Scientist: The target is a bacterial conjugal transfer protein, or possibly one domain of it, and the binder is a nanobody.

The target sequence is: MNTKIRSRTSFPRVLEDTLYQAYQEGKRSVDFLLLFPVKDTEREMIISQVKAHAIVLDAKWRFGTVLFTAYIRY

The starting nanobody is: QLQLVESGGGLVQAGGSLRLSCTASGRLGDMGWFRQGPGKEREFVASIDGSDGSTYYADSVKGRFTISRDNAKNTLYLQMNSLKSEDTAVYYCAKIEGYYGSDSYSSNRLELVWGKGTRVTVSS

Modelled complex:
């Protein structure tokens, strides 16, 4: 399961693929590590994008703009 | 308990250089440097992949900073050149630890082990 996202370009694909894999594995949640810079002003936009997925119940930042948790809807 | 101790911070003139070190009490792995400037959240600076040694940089530091490691000494480095006032921050090293495959009902968690930080001040 790929939980490290290394670029803005790969973010949508890696997010979707990893969310789907977590759903298939029956996980309650999955942490994502962002290994690229994110502005403080982008935090809400990113969480909104994550929450837009049908299998996401909720999402929360854990460490500034570095790590967030996505909770899976079953 | 993995422990990470950063060193090498200090006061430096703009255009100058510093080399940060991070000594771990155990094996390195996926490692990164992060920083927190005044009034800002902690942000990504650079990382090195534990398996293949690939390096990744924030756009703001690319070409100026170099992450490296010495696995025999369990030490991570950040060479910082052409420093700017915007680089003023507390710099933290971190080990990225995963919790994989031990519980099919639980979350797929990432844990970051953080050092205490080392302060870098870039004066004009």
């Amino acid at each position: 399961m790929n939980t490290k996202i290394r670029s803005r370009t790969s973010f949508p694909r890696v997010l979707e693929d990893t969310l789907y894999q977590a759903y298939q594995e029956g996980k309650r949640s999955v942490d994502f590590l962002l290994l690229f810079p994110v502005k403080d002003t982008e935090r809400e936009m990113i969480i909104s994008q994550v929450k837009a997925h049908a299998i996401v119940l909720d999402a929360k930042w854990r460490f500034g703009t570095v790590l967030f948790t996505a909770y899976i809807r079953y | 308990q993995l422990q990470l101790v950063e060193s090498g911070g200090g006061l430096v003139q703009a255009g100058g250089s510093l080399r940060l070190s991070c000594t771990a009490s155990g094996r390195l792995g996926d490692m990164g440097w992060f920083r927190q400037g005044p009034g800002k959240e902690r942000e990504f600076v650079a990382s090195i992949d534990g398996s293949d040694g690939s390096t990744y940089y924030a756009d703001s530091v690319k070409g100026r900073f170099t992450i490296s490691r010495d696995n025999a000494k369990n030490t991570l480095y950040l060479q910082m050149n052409s420093l700017k006032s915007e680089d003023t921050a507390v710099y933290y090293c971190a080990k990225i630890e995963g919790y994989y495959g031990s519980d099919s009902y639980s979350s797929n968690r990432l844990e970051l082990v953080w050092g205490k930080g080392t302060r870098v001040t870039v004066s004009s």

Where do they meet?

Colleague: The site centers on the target's strand from S29 to L34, the loops at either end, and the stretch from F63 to L67. It also takes in the target's T3, K4 and R6. Both chains are numbered sequentially, without an antibody scheme. All structures and rankings here are computed, and no experiment supports them.

Scientist: How does the starting nanobody sit there?

Colleague: Its long third binding loop, CDR3, runs along that strand, with N108 and L110 hydrogen bonding through their backbones. Binder F34, F44 and I96 rest against target V66, F36 and L33, respectively, while binder D30 and D49 form salt bridges with target K4 and R6. Each mutant is made from the best nanobody so far, the incumbent, and compared with it.

Scientist: What happens with S107D/R109G?

Colleague: It ranks worse than the start. Binder S107 originally hydrogen bonds to target S29, and binder R109 grazes target D31. The mutant cannot be placed reliably, so its contacts are unknown. Adding an acid and removing a positive charge near D31 may be unfavorable, but neither change is isolated.

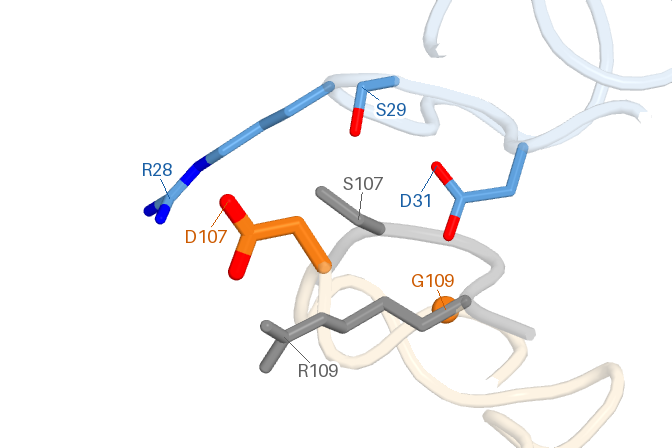
S107D/R109G is overlaid on the earlier pose near target R28, S29 and D31, with old side chains gray, new ones orange and target residues blue. These views use one predicted model apiece and draw its polar contacts as dashes; a bond that most other predictions lack is treated as absent in the text.

Scientist: And Y105G/S107Y?

Colleague: This also scores below the start. It replaces a tyrosine that brushes target R28 and the serine that bonds to target S29, and again the pose is uncertain. Both mutants that replace binder S107 fall behind, suggesting that a small hydroxyl suits the spot, though each carries a second change.

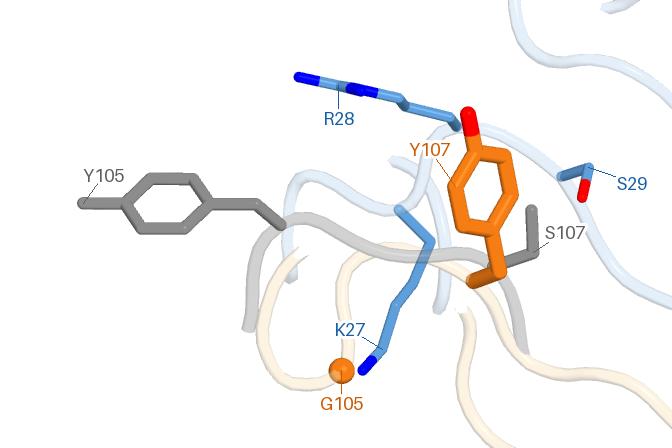
Y105G/S107Y is shown with target K27, R28 and S29.

Scientist: How does S47E/R109N compare?

Colleague: It ranks about the same, so the start stays. Binder S47 hardly reaches target L35, whereas glutamate lies against it and forms salt bridges with target K4 and R6. Binder N109 only skims target S29 and D31. Elsewhere, binder E41 meets target R43, and binder R42 pairs backbones with target T65. Losing the arginine might offset these gains.

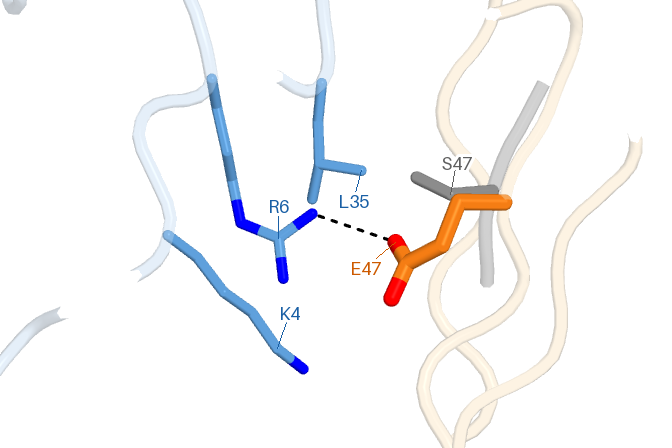
S47E is shown with target K4, R6 and L35.

Scientist: What does D103G do?

Colleague: It ranks far better and becomes the incumbent. Neither residue at this CDR3 position holds a steady target contact, but the neighbors gain some. Binder G101 hydrogen bonds through its backbone to target K27, and binder Y105 pairs backbones with target G26 and leans on target Y74. Binder N108 leaves target M1. Glycine allows backbone angles that other residues resist, so it plausibly lets the loop settle against the target.

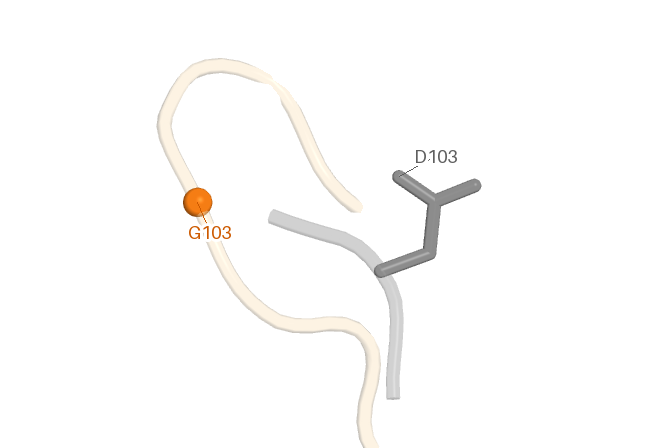
D103G is shown with the old binder laid onto the new pose and no target residue close enough to draw.

Scientist: With G103 in place, what about Y105G alone?

Colleague: That is expected to be a stronger binder, and it is carried forward. The ring's contacts with target R28 and Y74 disappear, yet the backbone bond to target G26 survives, and binder S107 gains a hydrogen bond to the backbone of target S29. Backbone fit seems to matter more here than ring packing. The earlier Y105G/S107Y result, on a different background, is thus a poor guide to this change alone.

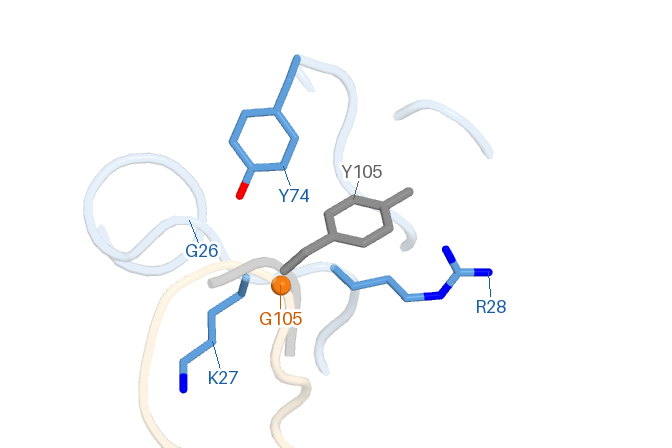
Y105G is shown with target G26, K27, R28 and Y74.

Scientist: How does R109H/L110F fare?

Colleague: It scores below the incumbent. Histidine sits more closely against target D31 than arginine does. Phenylalanine keeps leucine's backbone bond to D31 and its contacts with target D31 and L33, but trades target L67 for T3 and K4. This pair alone cannot tell us which change carries the cost.

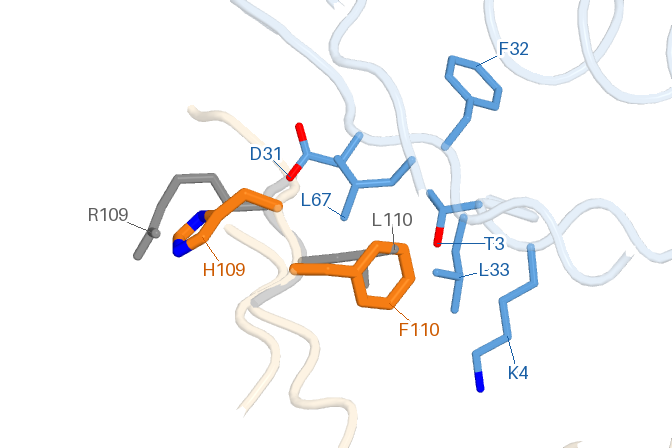
R109H/L110F is shown with target T3, K4, D31, F32, L33 and L67.

Scientist: What about G103N?

Colleague: That mutant ranks far worse. Glycine just grazes target E25, and asparagine finds no lasting partner. Binder G101 and S106 lose their hydrogen bonds to target K27, and binder G105 loses its bond to target G26, although binder N108 picks up target V30. This fits the idea that the loop's shape depends on glycine at 103.

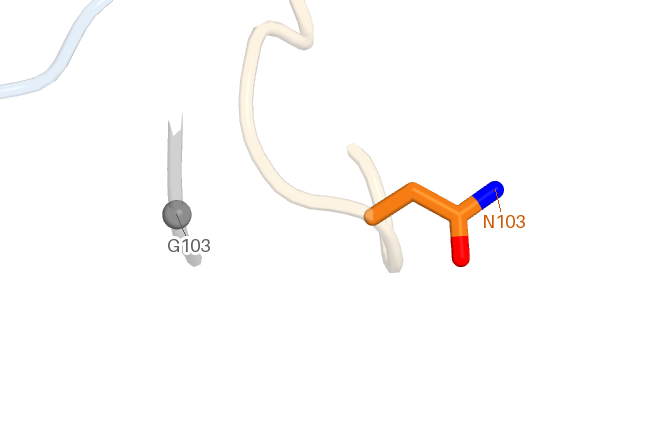
G103N is shown with the old binder laid onto the new pose and no target residue within drawing range.

Scientist: And R109Q?

Colleague: It is expected to be a much weaker binder. Arginine and glutamine both make only glancing contact with target D31, so the contacts do not explain the drop. Longer-range attraction between the arginine and that aspartate is one possibility.

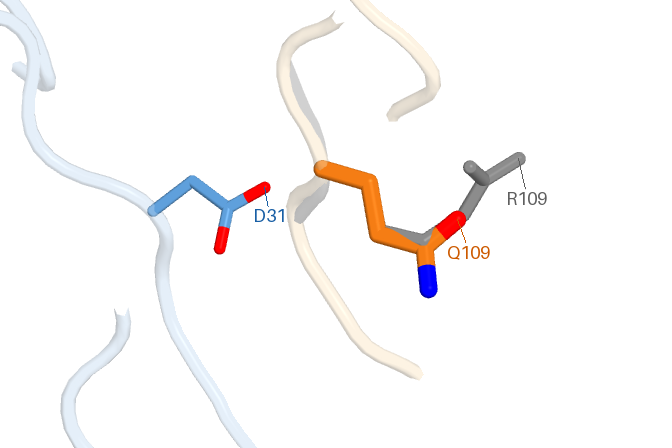
R109Q is shown beside target D31.

Scientist: Where does S106A land?

Colleague: It scores below the incumbent. Alanine preserves the backbone pairing with target R28 but lacks the hydroxyl that bonds to target K27. Neighboring binder S107 also loses its bond to the backbone of target S29, so S106 probably helps hold this stretch in line.

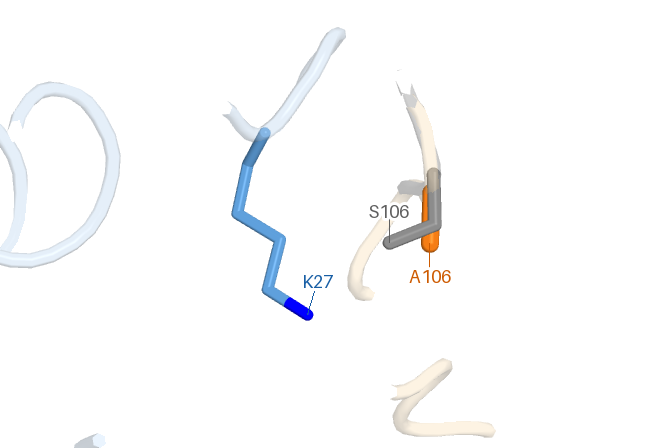
S106A is shown beside target K27.

Scientist: What comes of D30S/G105R?

Colleague: It ranks far worse, and the nanobody adopts a different pose. Binder D30's salt bridge to target K4 is gone, as is binder G105's backbone bond to target G26. Neither replacement keeps a steady contact. With two separate attachments lost together, the blame cannot be divided.

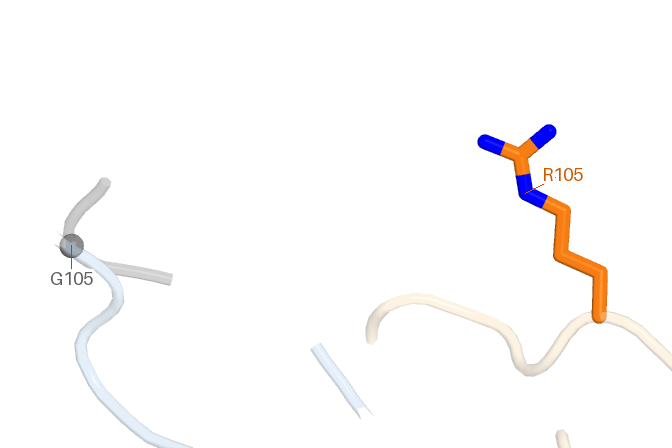
G105R is shown with the old binder laid onto the new pose and no target residue near enough to appear.

Scientist: How about S47T?

Colleague: The prediction is a weaker binder. Threonine adds a methyl group at this framework position and makes fuller contact with target L35, but binder A58 comes away from target P37. The branched side chain may nudge that target loop, gaining one contact at the expense of another.

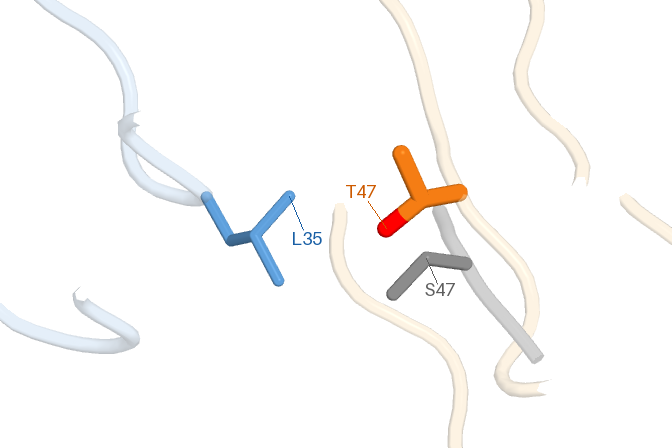
S47T is shown beside target L35.

Scientist: What does L110F do by itself?

Colleague: It ranks about level with the incumbent, so leucine stays. The ring again reaches target T3 and K4 in place of L67 and keeps the backbone bond to target D31, while binder E43 loses touch with target P37. Since phenylalanine is tolerated alone, the cost of R109H/L110F probably comes from the histidine or from the combination.

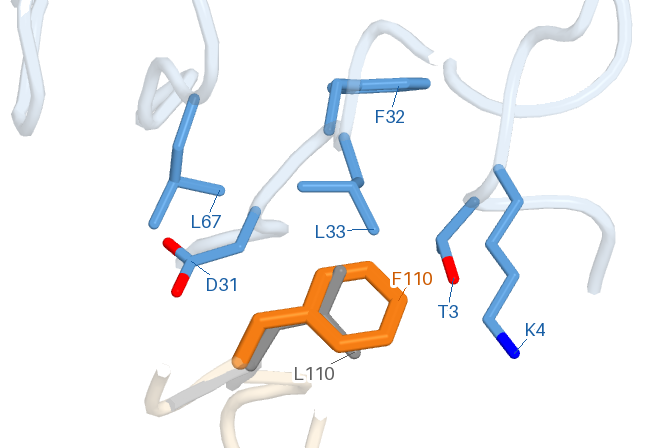
L110F is shown with target T3, K4, D31, F32, L33 and L67.

Scientist: And Y100F/L110I?

Colleague: This mutant scores above the incumbent and replaces it. At binder position 100, a hydrogen bond to target T3 gives way to packing against the same residue. Isoleucine at 110 retains leucine's contacts with target D31, L33 and L67, including the backbone bond, and reaches T3 too. Nonpolar cover around that threonine may be the benefit, though neither change can take sole credit.

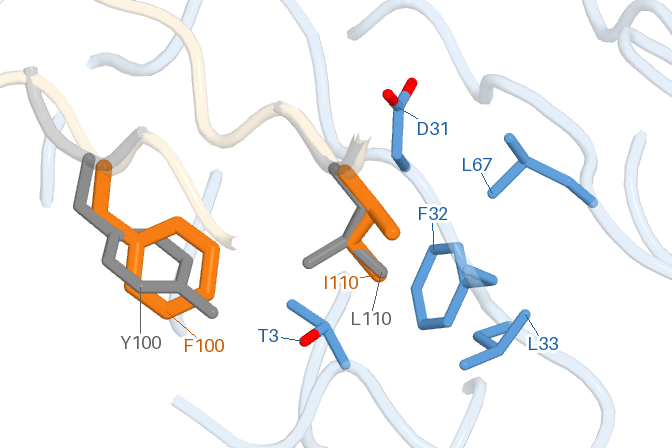
Y100F/L110I is shown with target T3, D31, F32, L33 and L67.

Scientist: On that background, how does S47R do?

Colleague: It scores far below the incumbent. Serine lightly touches target R6 and L35. Arginine presses against target L35 and K4, bringing its positive charge close to the lysine's. Binder R42 also loses target F63, and binder L112 loses target L33. Repulsion and bulk are likely causes, particularly as glutamate at this position forms salt bridges with the same basic patch.

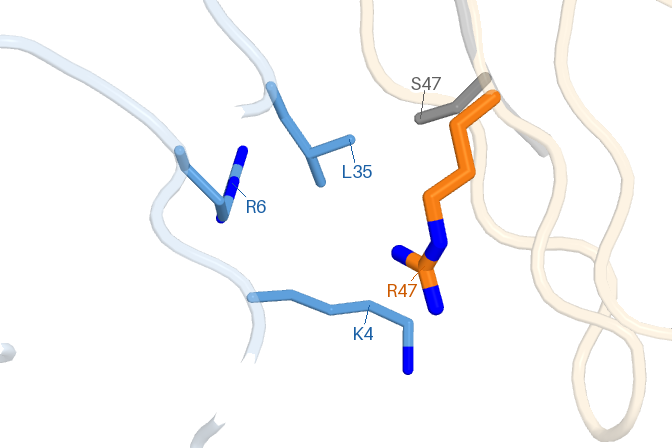
S47R is shown with target K4, R6 and L35.

Scientist: What is the result for G103Y?

Colleague: A much weaker binder is expected. Glycine lies at the fringe of target E25 and K27, while tyrosine makes no consistent contact. Binder E41, R42 and S107 lose hydrogen bonds to target D40, T65 and S29, respectively, though binder N108 regains target M1. Aspartate, asparagine and tyrosine all trail glycine widely, which points to backbone freedom or limited room more than charge.

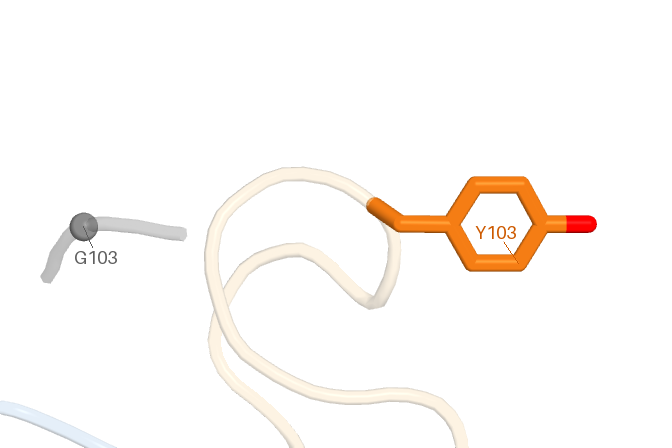
G103Y is shown with the old binder laid onto the new pose and no target residue close enough to include.

Scientist: And L112P?

Colleague: It ranks far worse. Leucine rests on target L33 and L67, whereas proline keeps L67 and swaps L33 for F63. Binder R42 loses target F63 and T65, and binder E41 loses its backbone bond to target D40. Binder D30 gains packing against target K4, and binder R109 gains a salt bridge to target D31 but approaches the like charge of target R62. Proline's constrained backbone may distort the end of CDR3 and shift the framework.

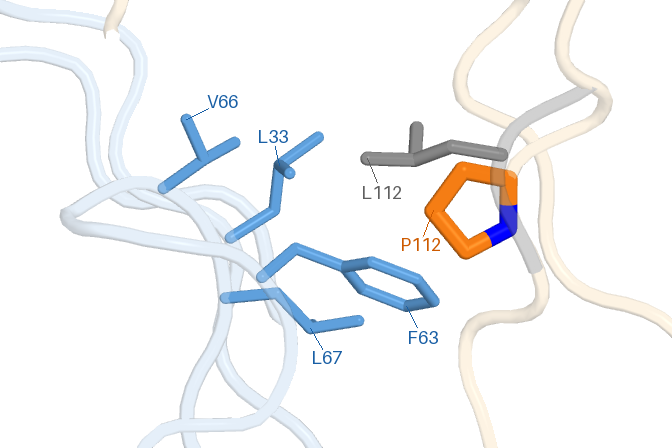
L112P is shown with target L33, F63, V66 and L67.

Scientist: How does D49E compare?

Colleague: Its rank is essentially unchanged, and aspartate stays. The longer glutamate keeps the salt bridge to target R6 and adds one to target K4. Binder N108 touches target M1, and binder E41's charge no longer sits close to target D40. These apparent gains bring no clear advantage, perhaps because binder D30 already pairs with K4.

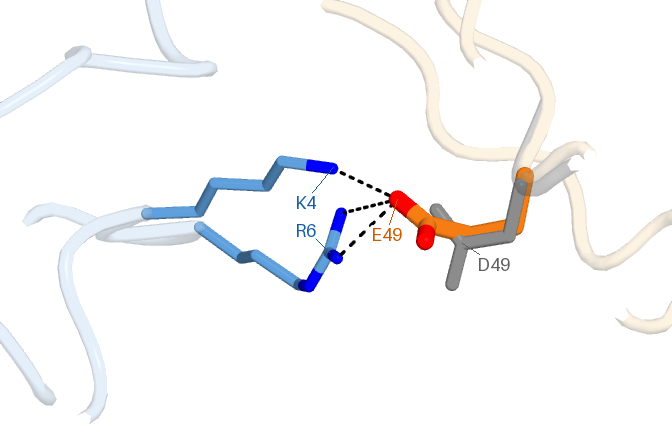
D49E is shown with target K4 and R6.

Scientist: Which design is best overall?

Colleague: The one carrying Y100F/D103G/Y105G/L110I. It ranks far better than the start, and its interface is predicted with confidence.

Its sequence is: QLQLVESGGGLVQAGGSLRLSCTASGRLGDMGWFRQGPGKEREFVASIDGSDGSTYYADSVKGRFTISRDNAKNTLYLQMNSLKSEDTAVYYCAKIEGYFGSGSGSSNRIELVWGKGTRVTVSS

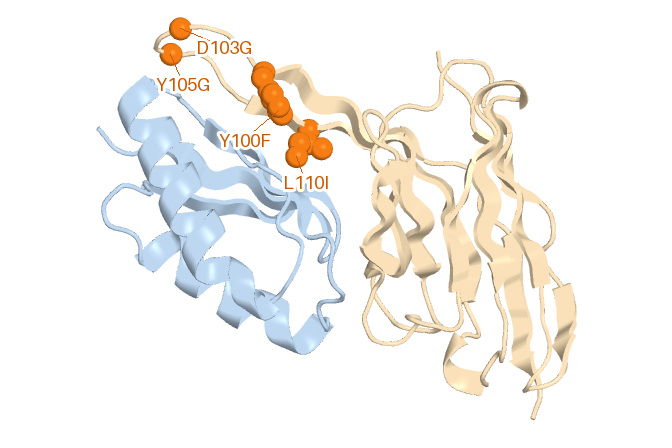
The whole final complex is shown with the target pale blue, the binder pale orange and the side chains that differ from the start as orange spheres.

Scientist: So what does this target want from a binder?

Colleague: The predictions favor a CDR3 that lays its backbone along target G26 to D31. On the binder, that means glycine at 103 above all, glycine at 105, serine at 106 and probably 107, and N108 pairing with the strand. Arginine is preferred at 109 despite its slight contact.

They also favor nonpolar cover for target T3, L33 and L67, supplied by binder F100 and I110, which are supported as a pair, along with L112. In the framework, binder F34, F44 and W114 cover target V66, F36 and F63, and serine suffices at 47. Acids at binder 30 and 49 meet target K4 and R6, with either acid serving at 49. Several of these contacts, including those of N108 and the framework aromatics, are never tested by a change.

The predictions argue against a side chain at binder 103, proline at 112, glutamine at 109, and arginine or threonine at 47. Extra contacts alone do not ensure a better rank, and the largest modelled gain comes from a residue that appears to help its neighbors reach the target.